# Pairing a minibinder with a strand of an ArsR family regulator

A lone tyrosine stands out among the aliphatic and polar side chains at this site on an ArsR family transcriptional regulator from a Desulfurococcaceae archaeon. Its designed partner is a 93-residue minibinder.

Target sequence: MKSVELKPEEVNELAKRIKLKVLHEDSDIVLASAPNDDQLVEIVKEILSYKPMNLKEIHYILSGIASEDKIRKALNNLISRGEVYIDSNNGKYILVTT

Starting binder: QRLSAVARARERGRLGAELEALLARNAPHPVSLEVAEVPGPDHPDFDPERVRRLAERVRDILREVLPPDYEIFVILDEKEDGYANMSARVRRR

Backbone model:
Amino acid sequence: MKSVELKPEEVNELAKRIKLKVLHEDSDIVLASAPNDDQLVEIVKEILSYKPMNLKEIHYILSGIASEDKIRKALNNLISRGEVYIDSNNGKYILVTT
Amino acid sequence: QRLSAVARARERGRLGAELEALLARNAPHPVSLEVAEVPGPDHPDFDPERVRRLAERVRDILREVLPPDYEIFVILDEKEDGYANMSARVRRR
Repeated sequence: MKSVELKPEEVNELAKRIKLKVLHEDSDIVLASAPNDDQLVEIVKEILSYKPMNLKEIHYILSGIASEDKIRKALNNLISRGEVYIDSNNGKYILVTT
Repeated sequence: QRLSAVARARERGRLGAELEALLARNAPHPVSLEVAEVPGPDHPDFDPERVRRLAERVRDILREVLPPDYEIFVILDEKEDGYANMSARVRRR
């Protein structure tokens, strides 16, 4: 309960910025595909561009779109590429700015 | 075809009460509900019309119980075997 430091409005705004492959859309529903591994890497980068977050916070934004395991895999990919780094003091992932 | 717990839940009235409790417990965060497993877009048995009709049925059920300011997304999450898990994600506008 206390591991998530995001405000509800932050979660909703970040969730709205996620772009999925739309298979069908009308005035009432959107039918879409969940992101593949490469797409998820880019989505995680966009989320972290807002601010540093731990895994639970990232998953909270992506609930129903990607599992924690898939998000962890994306984070590990980004770390191996040198694009993300973990702050050992608070466990938050940080997008490396260049 | 197999329908999810949402589609198989016992009558619309009971689903409504359960959904309201989930929304209250999780408000204002998005809520995701499992619906079904279907052949995904890359599977040879993929049937886009059947998938669309299933998504519309899910929308009809959820719209009866959701507040009108909620958006409904139906998401296909493709697995390694080519099948996809279909879920409904609801989010307040």

Every structure here, and every gain, loss or tie, is a computed estimate rather than a measurement.

In the starting model, the binder's second strand pairs with the target's strand at Val30 and Ala32, continuing to Ala34. A binder helix lies against target His24 and Asp28, and a binder loop reaches target Tyr60. All mutations are in the binder, and each mutant is compared with the parent sequence, meaning the best design so far.

## 1. p.Ile75Leu

Ile75, in the pairing strand, packs against target Leu20 and Ala34. Can its isomer leucine stand in?

Prediction: The mutant is less likely to bind, by the model, and is set aside. It has no reliable pose. Isoleucine's branch near the backbone may suit both the strand and this hydrophobic patch.

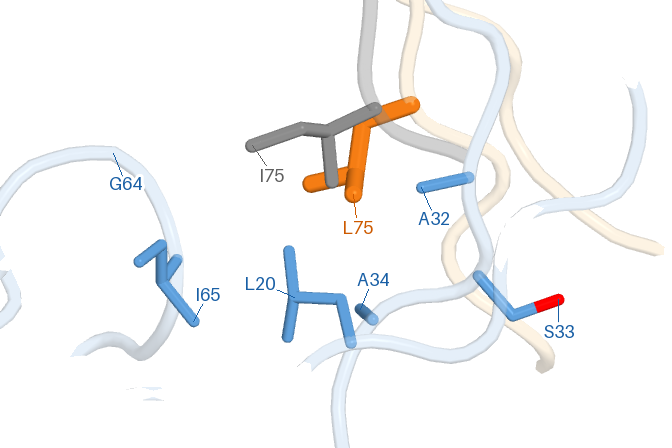
p.Ile75Leu near target Leu20 and Ala34, with the old side chain gray, the new one orange and target residues blue. Throughout, dashed lines are the polar contacts of just the one model drawn; the discussion ignores those that don't recur across predictions.

## 2. p.Arg52Gln + p.Ile75Val + p.Arg89Ile

Arg52 rests on target His24, and Ile75 on target Leu20 and Ala34. Arg89 hydrogen-bonds to the target backbone at Ile61 and Ser63 and touches Ile65. What if all three shrink?

Prediction: The modelled interface deteriorates, leaving no dependable pose, so the parent stays. Valine offers less packing surface and isoleucine has no side-chain hydrogen-bond donor, but the causes cannot be separated.

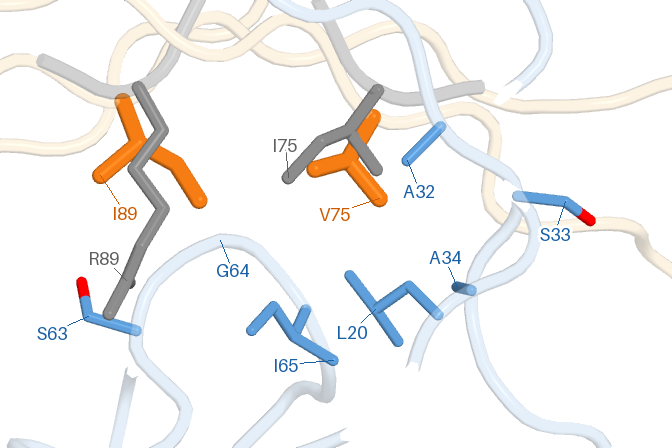
p.Ile75Val + p.Arg89Ile near target Leu20, Ala34, Ser63 and Ile65.

## 3. p.Phe73Asp

Phe73 covers target Val30. How does a small acid fare there?

Prediction: By the model, binding is far less likely, and the mutant, which cannot be placed confidently, is dropped. Aspartate probably puts a charge against a nonpolar surface, and it is also a poor strand former.

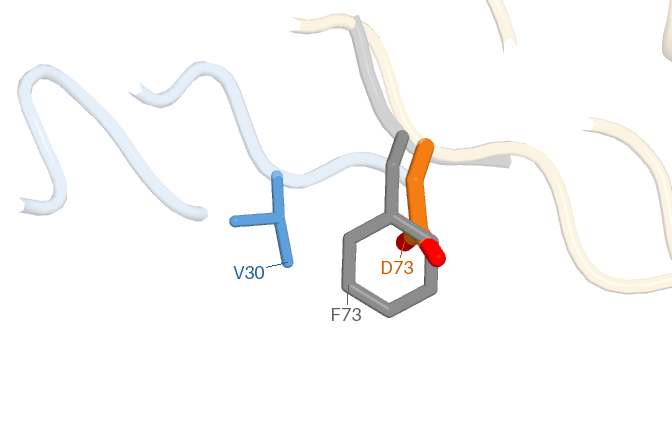
p.Phe73Asp laid onto the parent's pose, beside target Val30.

## 4. p.Asp77Phe

Asp77 touches target Ala34 and forms a salt bridge with target Lys70. What does trading charge for a ring do?

Prediction: The modelled interface is about as good as before, and the parent is kept. Phe77 packs on target Ala34 and Ile65. Binder Arg89 gains target Gly64 but loses its bond to Ile61, while binder His29 leaves target Pro8. New packing may offset the losses, salt bridge included.

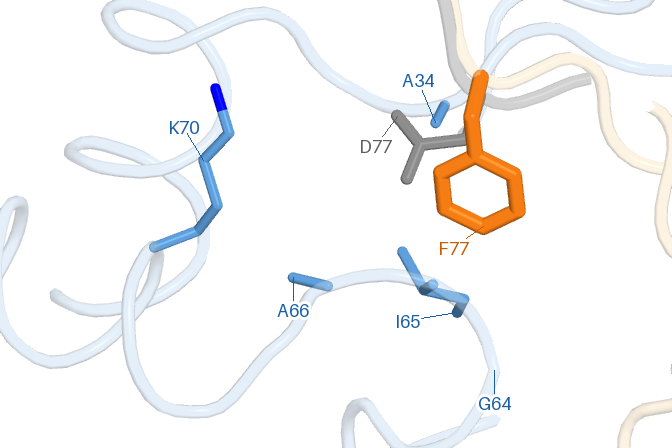
p.Asp77Phe among target Ala34, Ile65 and Lys70.

## 5. p.Val51Ala

Val51, in the binder's second helix, packs against target Leu31. What follows from trimming it?

Prediction: The mutant is more likely to bind, by the model, and becomes the parent sequence. Ala51 only grazes target Leu31, so added contact is not the explanation. Alanine may favor the helix or ease crowding.

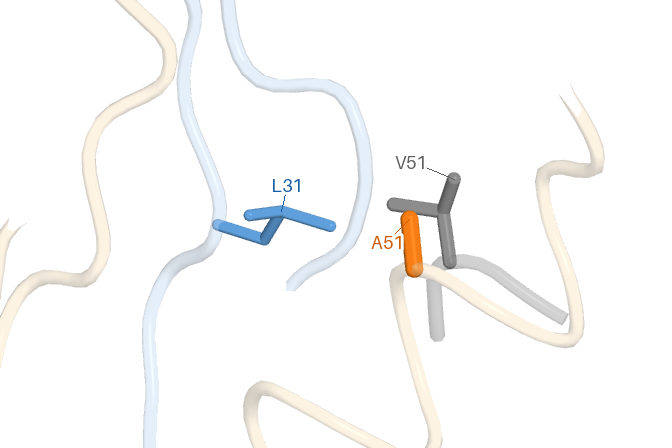
p.Val51Ala beside target Leu31.

## 6. p.His29Lys + p.Ser32Asp + p.Leu76Tyr

His29 now meets target Pro8, Val11 and Tyr60, while Ser32 brushes target Ser63 and Gly64. Leu76 packs on target Leu31 and pairs its backbone with target Ala32 and Ala34. Is there room for two charges and a ring?

Prediction: The modelled interface deteriorates sharply, and the mutant is discarded. No trustworthy pose emerges. Tyrosine could crowd the paired strands, though either new charge may contribute.

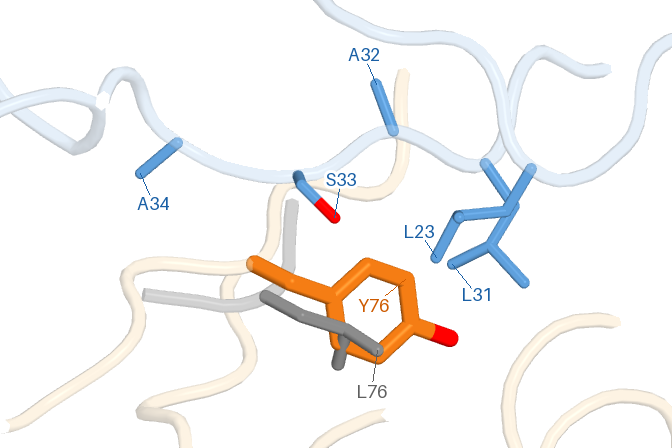
p.Leu76Tyr laid onto the parent's pose, near target Leu23, Leu31 and Ala32.

## 7. p.His29Asn + p.Ser32Ala + p.Asn85Lys

His29 lies against target Pro8, Val11 and Tyr60, Ser32 skims target Ser63 and Gly64, and Asn85 has no steady partner on the target. What does this combination do?

Prediction: The modelled interface improves, and all three mutations join the parent sequence. Asn29 keeps only target Val11, Ala32 skims the same residues as serine, and Lys85 stays clear. These contacts neither explain the gain nor single out a mutation.

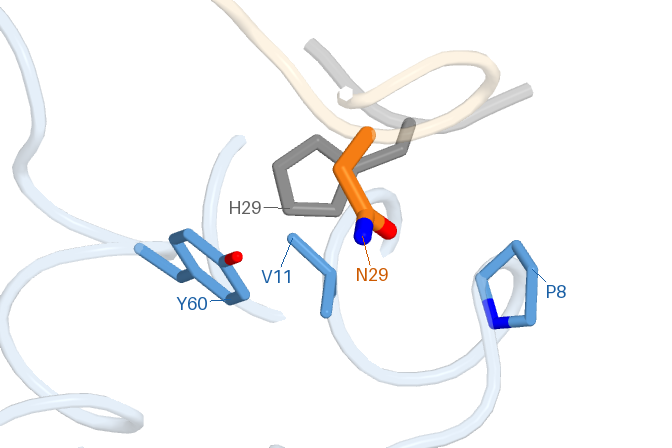
p.His29Asn near target Pro8, Val11 and Tyr60.

## 8. p.Glu78Gln

Glu78 makes a hydrogen bond involving the backbone with target Lys70. Does its charge matter?

Prediction: Binding is about equally likely, by the model, so the parent stands. Gln78 has no lasting target contact, suggesting that both charge and bond are dispensable.

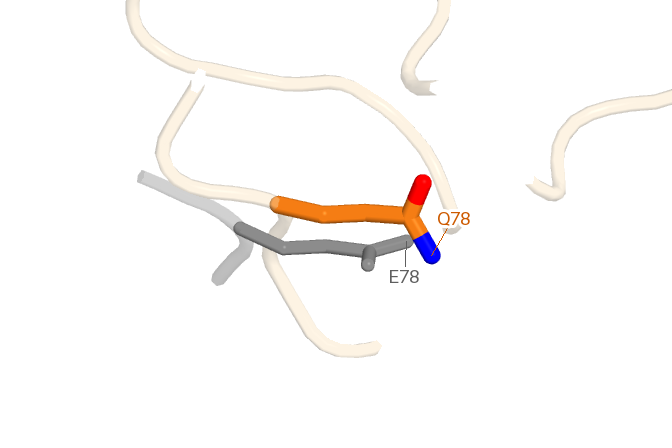
p.Glu78Gln, with no target residue close enough to draw.

## 9. p.Asn29Gln + p.Arg89Pro + p.Arg91Ser

Asn29 touches target Val11, and Arg91 target Lys16. Arg89 bonds to the target backbone at Ile61 and Ser63 and rests on Ile65. Can all three be exchanged?

Prediction: This mutant is far less likely to bind, by the model, and goes no further. Its pose is uncertain. Proline removes arginine's hydrogen bonds and may disrupt the third strand, though the other mutations could share responsibility.

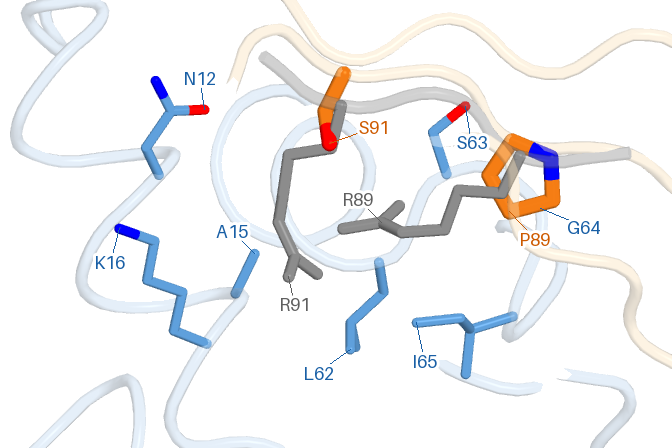
p.Arg89Pro + p.Arg91Ser near target Lys16, Ser63 and Ile65.

## 10. p.Phe73Leu

Phe73 packs on target Val30. Will a smaller hydrophobic residue serve?

Prediction: The modelled interface deteriorates, and phenylalanine stays. Leu73 still reaches target Val30, but binder Ile72 loses its backbone bond to that residue, and binder Leu76 leaves target Leu31. The broad ring may help seat the whole strand.

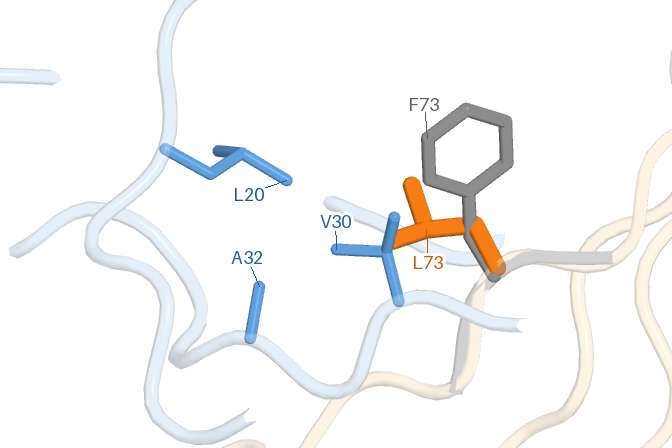
p.Phe73Leu near target Leu20, Val30 and Ala32.

## 11. p.Val31Ile

Val31, in the binder's first strand, lies just within reach of target Ser63. What does an extra carbon do?

Prediction: By the model, the mutant is less likely to bind, so valine remains. Ile31 makes no steady target contact. So faint a loss explains little, and packing within the binder may be responsible.

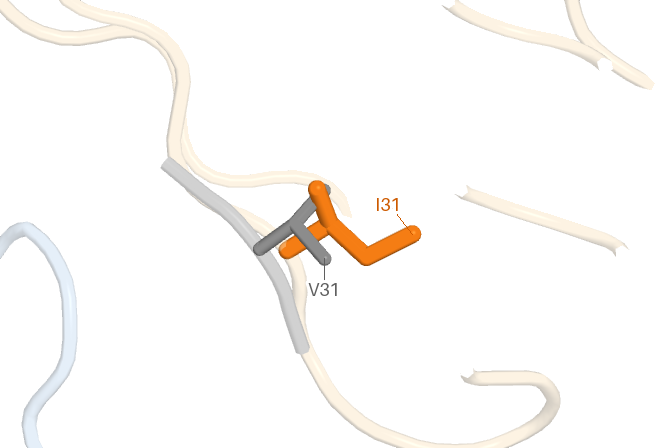
p.Val31Ile, with no target residue near enough to show.

## 12. p.Leu76Phe

Leu76 packs on target Leu31 while its backbone bonds to target Ala32 and Ala34. How does an aromatic residue fare on its own?

Prediction: A large deterioration of the modelled interface rules it out, with no convincing pose left. As with the tyrosine in mutant 6, a rigid ring may be too bulky for the strands to meet.

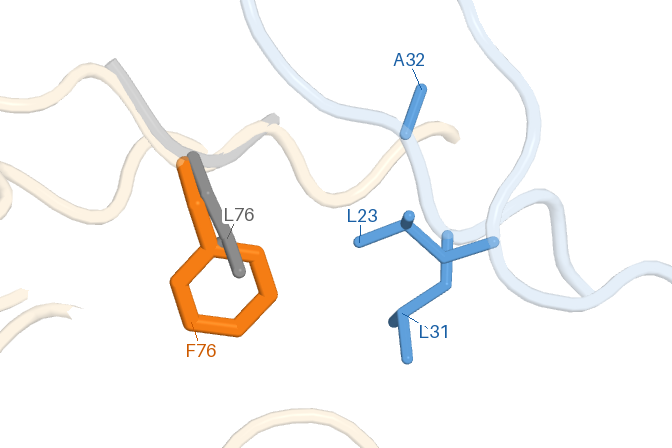
p.Leu76Phe near target Leu23, Leu31 and Ala32.

## 13. p.Arg59Tyr + p.Asp77Arg + p.Arg89Thr

Arg59 packs on target Asp28 and Ile29, forming a salt bridge with the aspartate. Asp77 meets target Ala34 and Lys70, and Arg89 meets target Ile61, Ser63 and Ile65. What happens when these charges are rearranged?

Prediction: Binding becomes much less likely, by the model, and the parent is retained. No pose is reliable. Both salt-bridging side chains are replaced, Arg77 might repel target Lys70, and threonine is probably too short for Arg89's bonds. Any of these could matter.

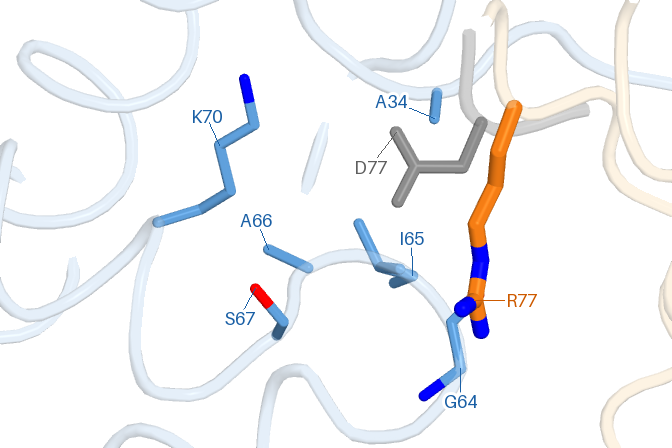
p.Asp77Arg near target Ala34, Ile65 and Lys70.

## 14. p.Ala32Pro + p.Arg52Lys + p.Leu76Ile

Ala32 grazes target Ser63 and Gly64, and Arg52 rests on target His24. Leu76 packs on target Leu31 and pairs with target Ala32 and Ala34. How does a proline combine with two conservative swaps?

Prediction: The modelled interface deteriorates, and none is adopted. Lys52 and Ile76 keep the old contacts, and Pro32 packs on target Ser63 and Gly64. Binder Pro28 replaces Pro30 against target Val11, while binder Ile75 loses target Leu20. That shift may be the cost, but its source is unresolved.

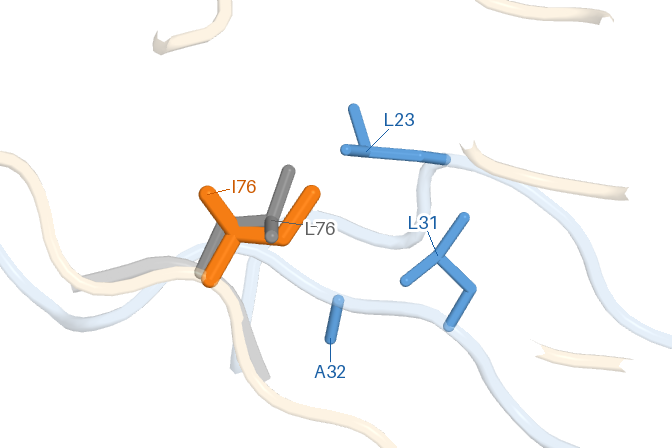
p.Leu76Ile near target Leu23, Leu31 and Ala32.

## 15. p.Leu76Pro

Leu76 hydrogen-bonds through its backbone to target Ala32 and Ala34 and packs on target Leu31. Can proline take that role?

Prediction: The mutant is far less likely to bind, by the model, and is rejected. It finds no assured pose. Proline lacks an amide hydrogen and bends strands, which probably breaks the pairing.

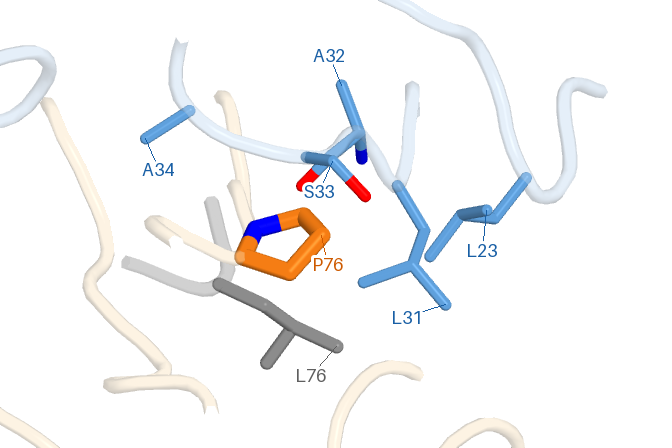
p.Leu76Pro laid onto the parent's pose, along target Leu31, Ala32 and Ala34.

## 16. p.Ile72Val

Ile72 packs on target Ile29 and bonds to the backbone of target Val30. How much does one carbon count?

Prediction: The modelled interface deteriorates greatly, so isoleucine stays. Val72 scarcely reaches either residue. Binder Val74 picks up target Ile29, and binder Leu76 loses target Leu31. The longer side chain seems to hold this end of the strand in place.

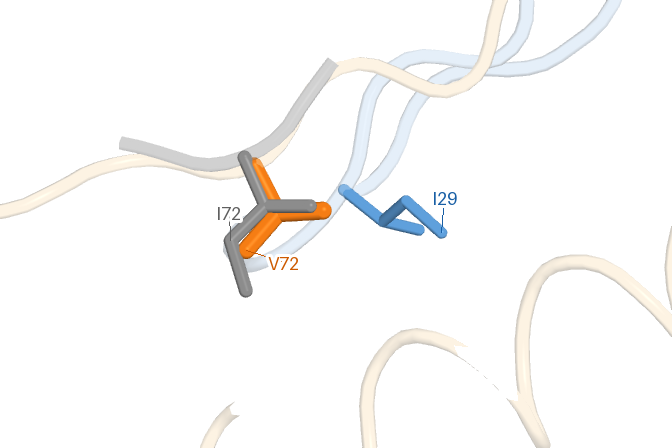
p.Ile72Val beside target Ile29.

## 17. p.Asp77Leu

Asp77 touches target Ala34 and pairs its charge with target Lys70. What does leucine offer?

Prediction: By the model, this mutant is much less likely to bind, and aspartate is kept. Leu77 packs on target Ala34, Gly64 and Ile65, but binder Ile72 loses its hold on target Ile29 and Val30. Phenylalanine gave up the salt bridge without penalty in an earlier parent, so the disturbed strand is the likelier cause.

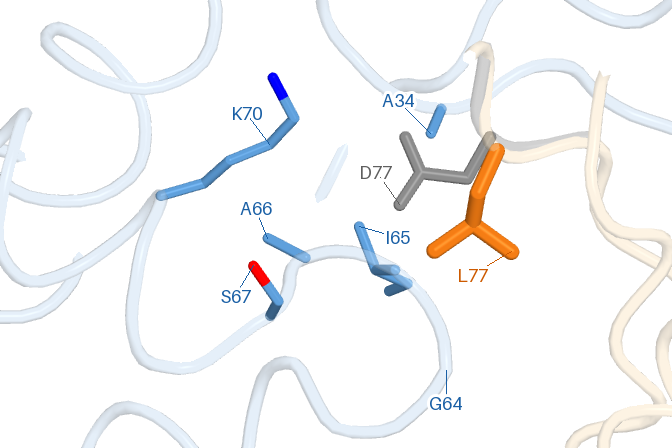
p.Asp77Leu among target Ala34, Gly64, Ile65 and Lys70.

## 18. p.Glu71Arg

Glu71, at the start of the pairing strand, has no steady target contact. What does reversing its charge do?

Prediction: The modelled interface improves greatly, and the mutant becomes the parent sequence. Arg71 forms a salt bridge with target Glu25, and binder Arg93 gains a backbone hydrogen bond with target Lys16. A long, positive side chain probably turns an unfavorable pairing of acids into an attraction.

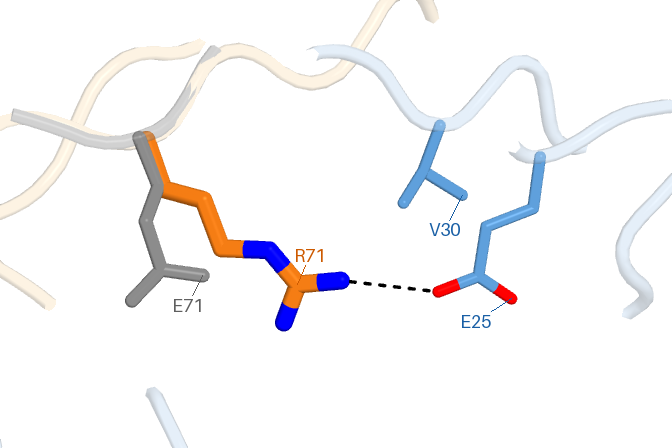
p.Glu71Arg near target Glu25 and Val30.

## 19. p.Arg52Gln

Arg52 packs on target His24. What does glutamine do without the companions it had in mutant 2?

Prediction: The modelled interface is essentially unchanged in quality, and the parent stays. Gln52 keeps the packing and adds a hydrogen bond to target His24. Positive charge seems unnecessary here, which hints that mutant 2 suffered from its other mutations.

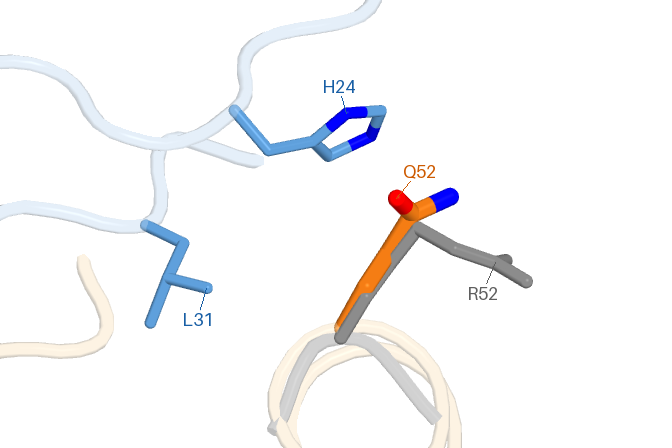
p.Arg52Gln near target His24 and Leu31.

## What the predictions favor

The best design is mutant 18, carrying p.His29Asn + p.Ser32Ala + p.Val51Ala + p.Glu71Arg + p.Asn85Lys. By the model, it is far more likely to bind than the starting design, and its interface is predicted with confidence.

Final binder: QRLSAVARARERGRLGAELEALLARNAPNPVALEVAEVPGPDHPDFDPERARRLAERVRDILREVLPPDYRIFVILDEKEDGYAKMSARVRRR

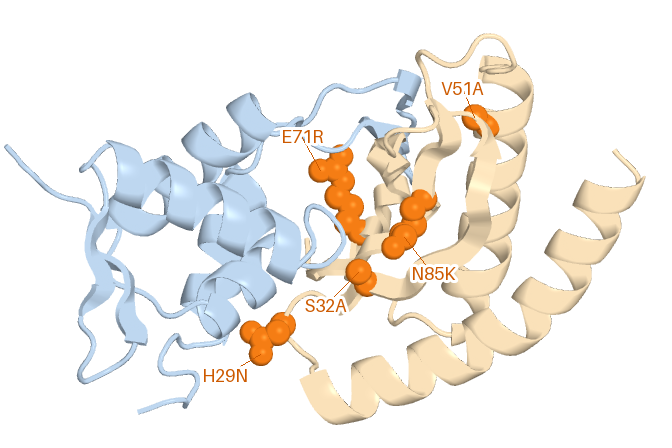
The final complex, with the target pale blue, the binder pale orange and side chains that differ from the start as orange spheres.

The predictions favor a well-seated strand, with binder Ile72, Val74 and Leu76 pairing through their backbones with target Val30, Ala32 and Ala34. Its hydrophobic side chains need particular shapes: isoleucine at 72, phenylalanine at 73 over target Val30, isoleucine at 75 against target Leu20 and Ala34, and leucine at 76 against target Leu31.

Around this core, the model prefers arginine at binder position 71 facing target Glu25, alanine at 51 and valine at 31. Binder Arg59 and Arg63 meet target Asp28, and binder Arg89 bonds to the target backbone at Ile61 and Ser63. They seem worth keeping, although none was mutated alone. Binder positions 52 and 78 accept glutamine, and 77 accepted phenylalanine in the starting design.

The predictions argue against an acid at binder position 73, aromatic rings or proline at 76, leucine at 73, 75 or 77, and shortening Ile72. Extra local packing appears to be a poor trade whenever it loosens the strand pairing.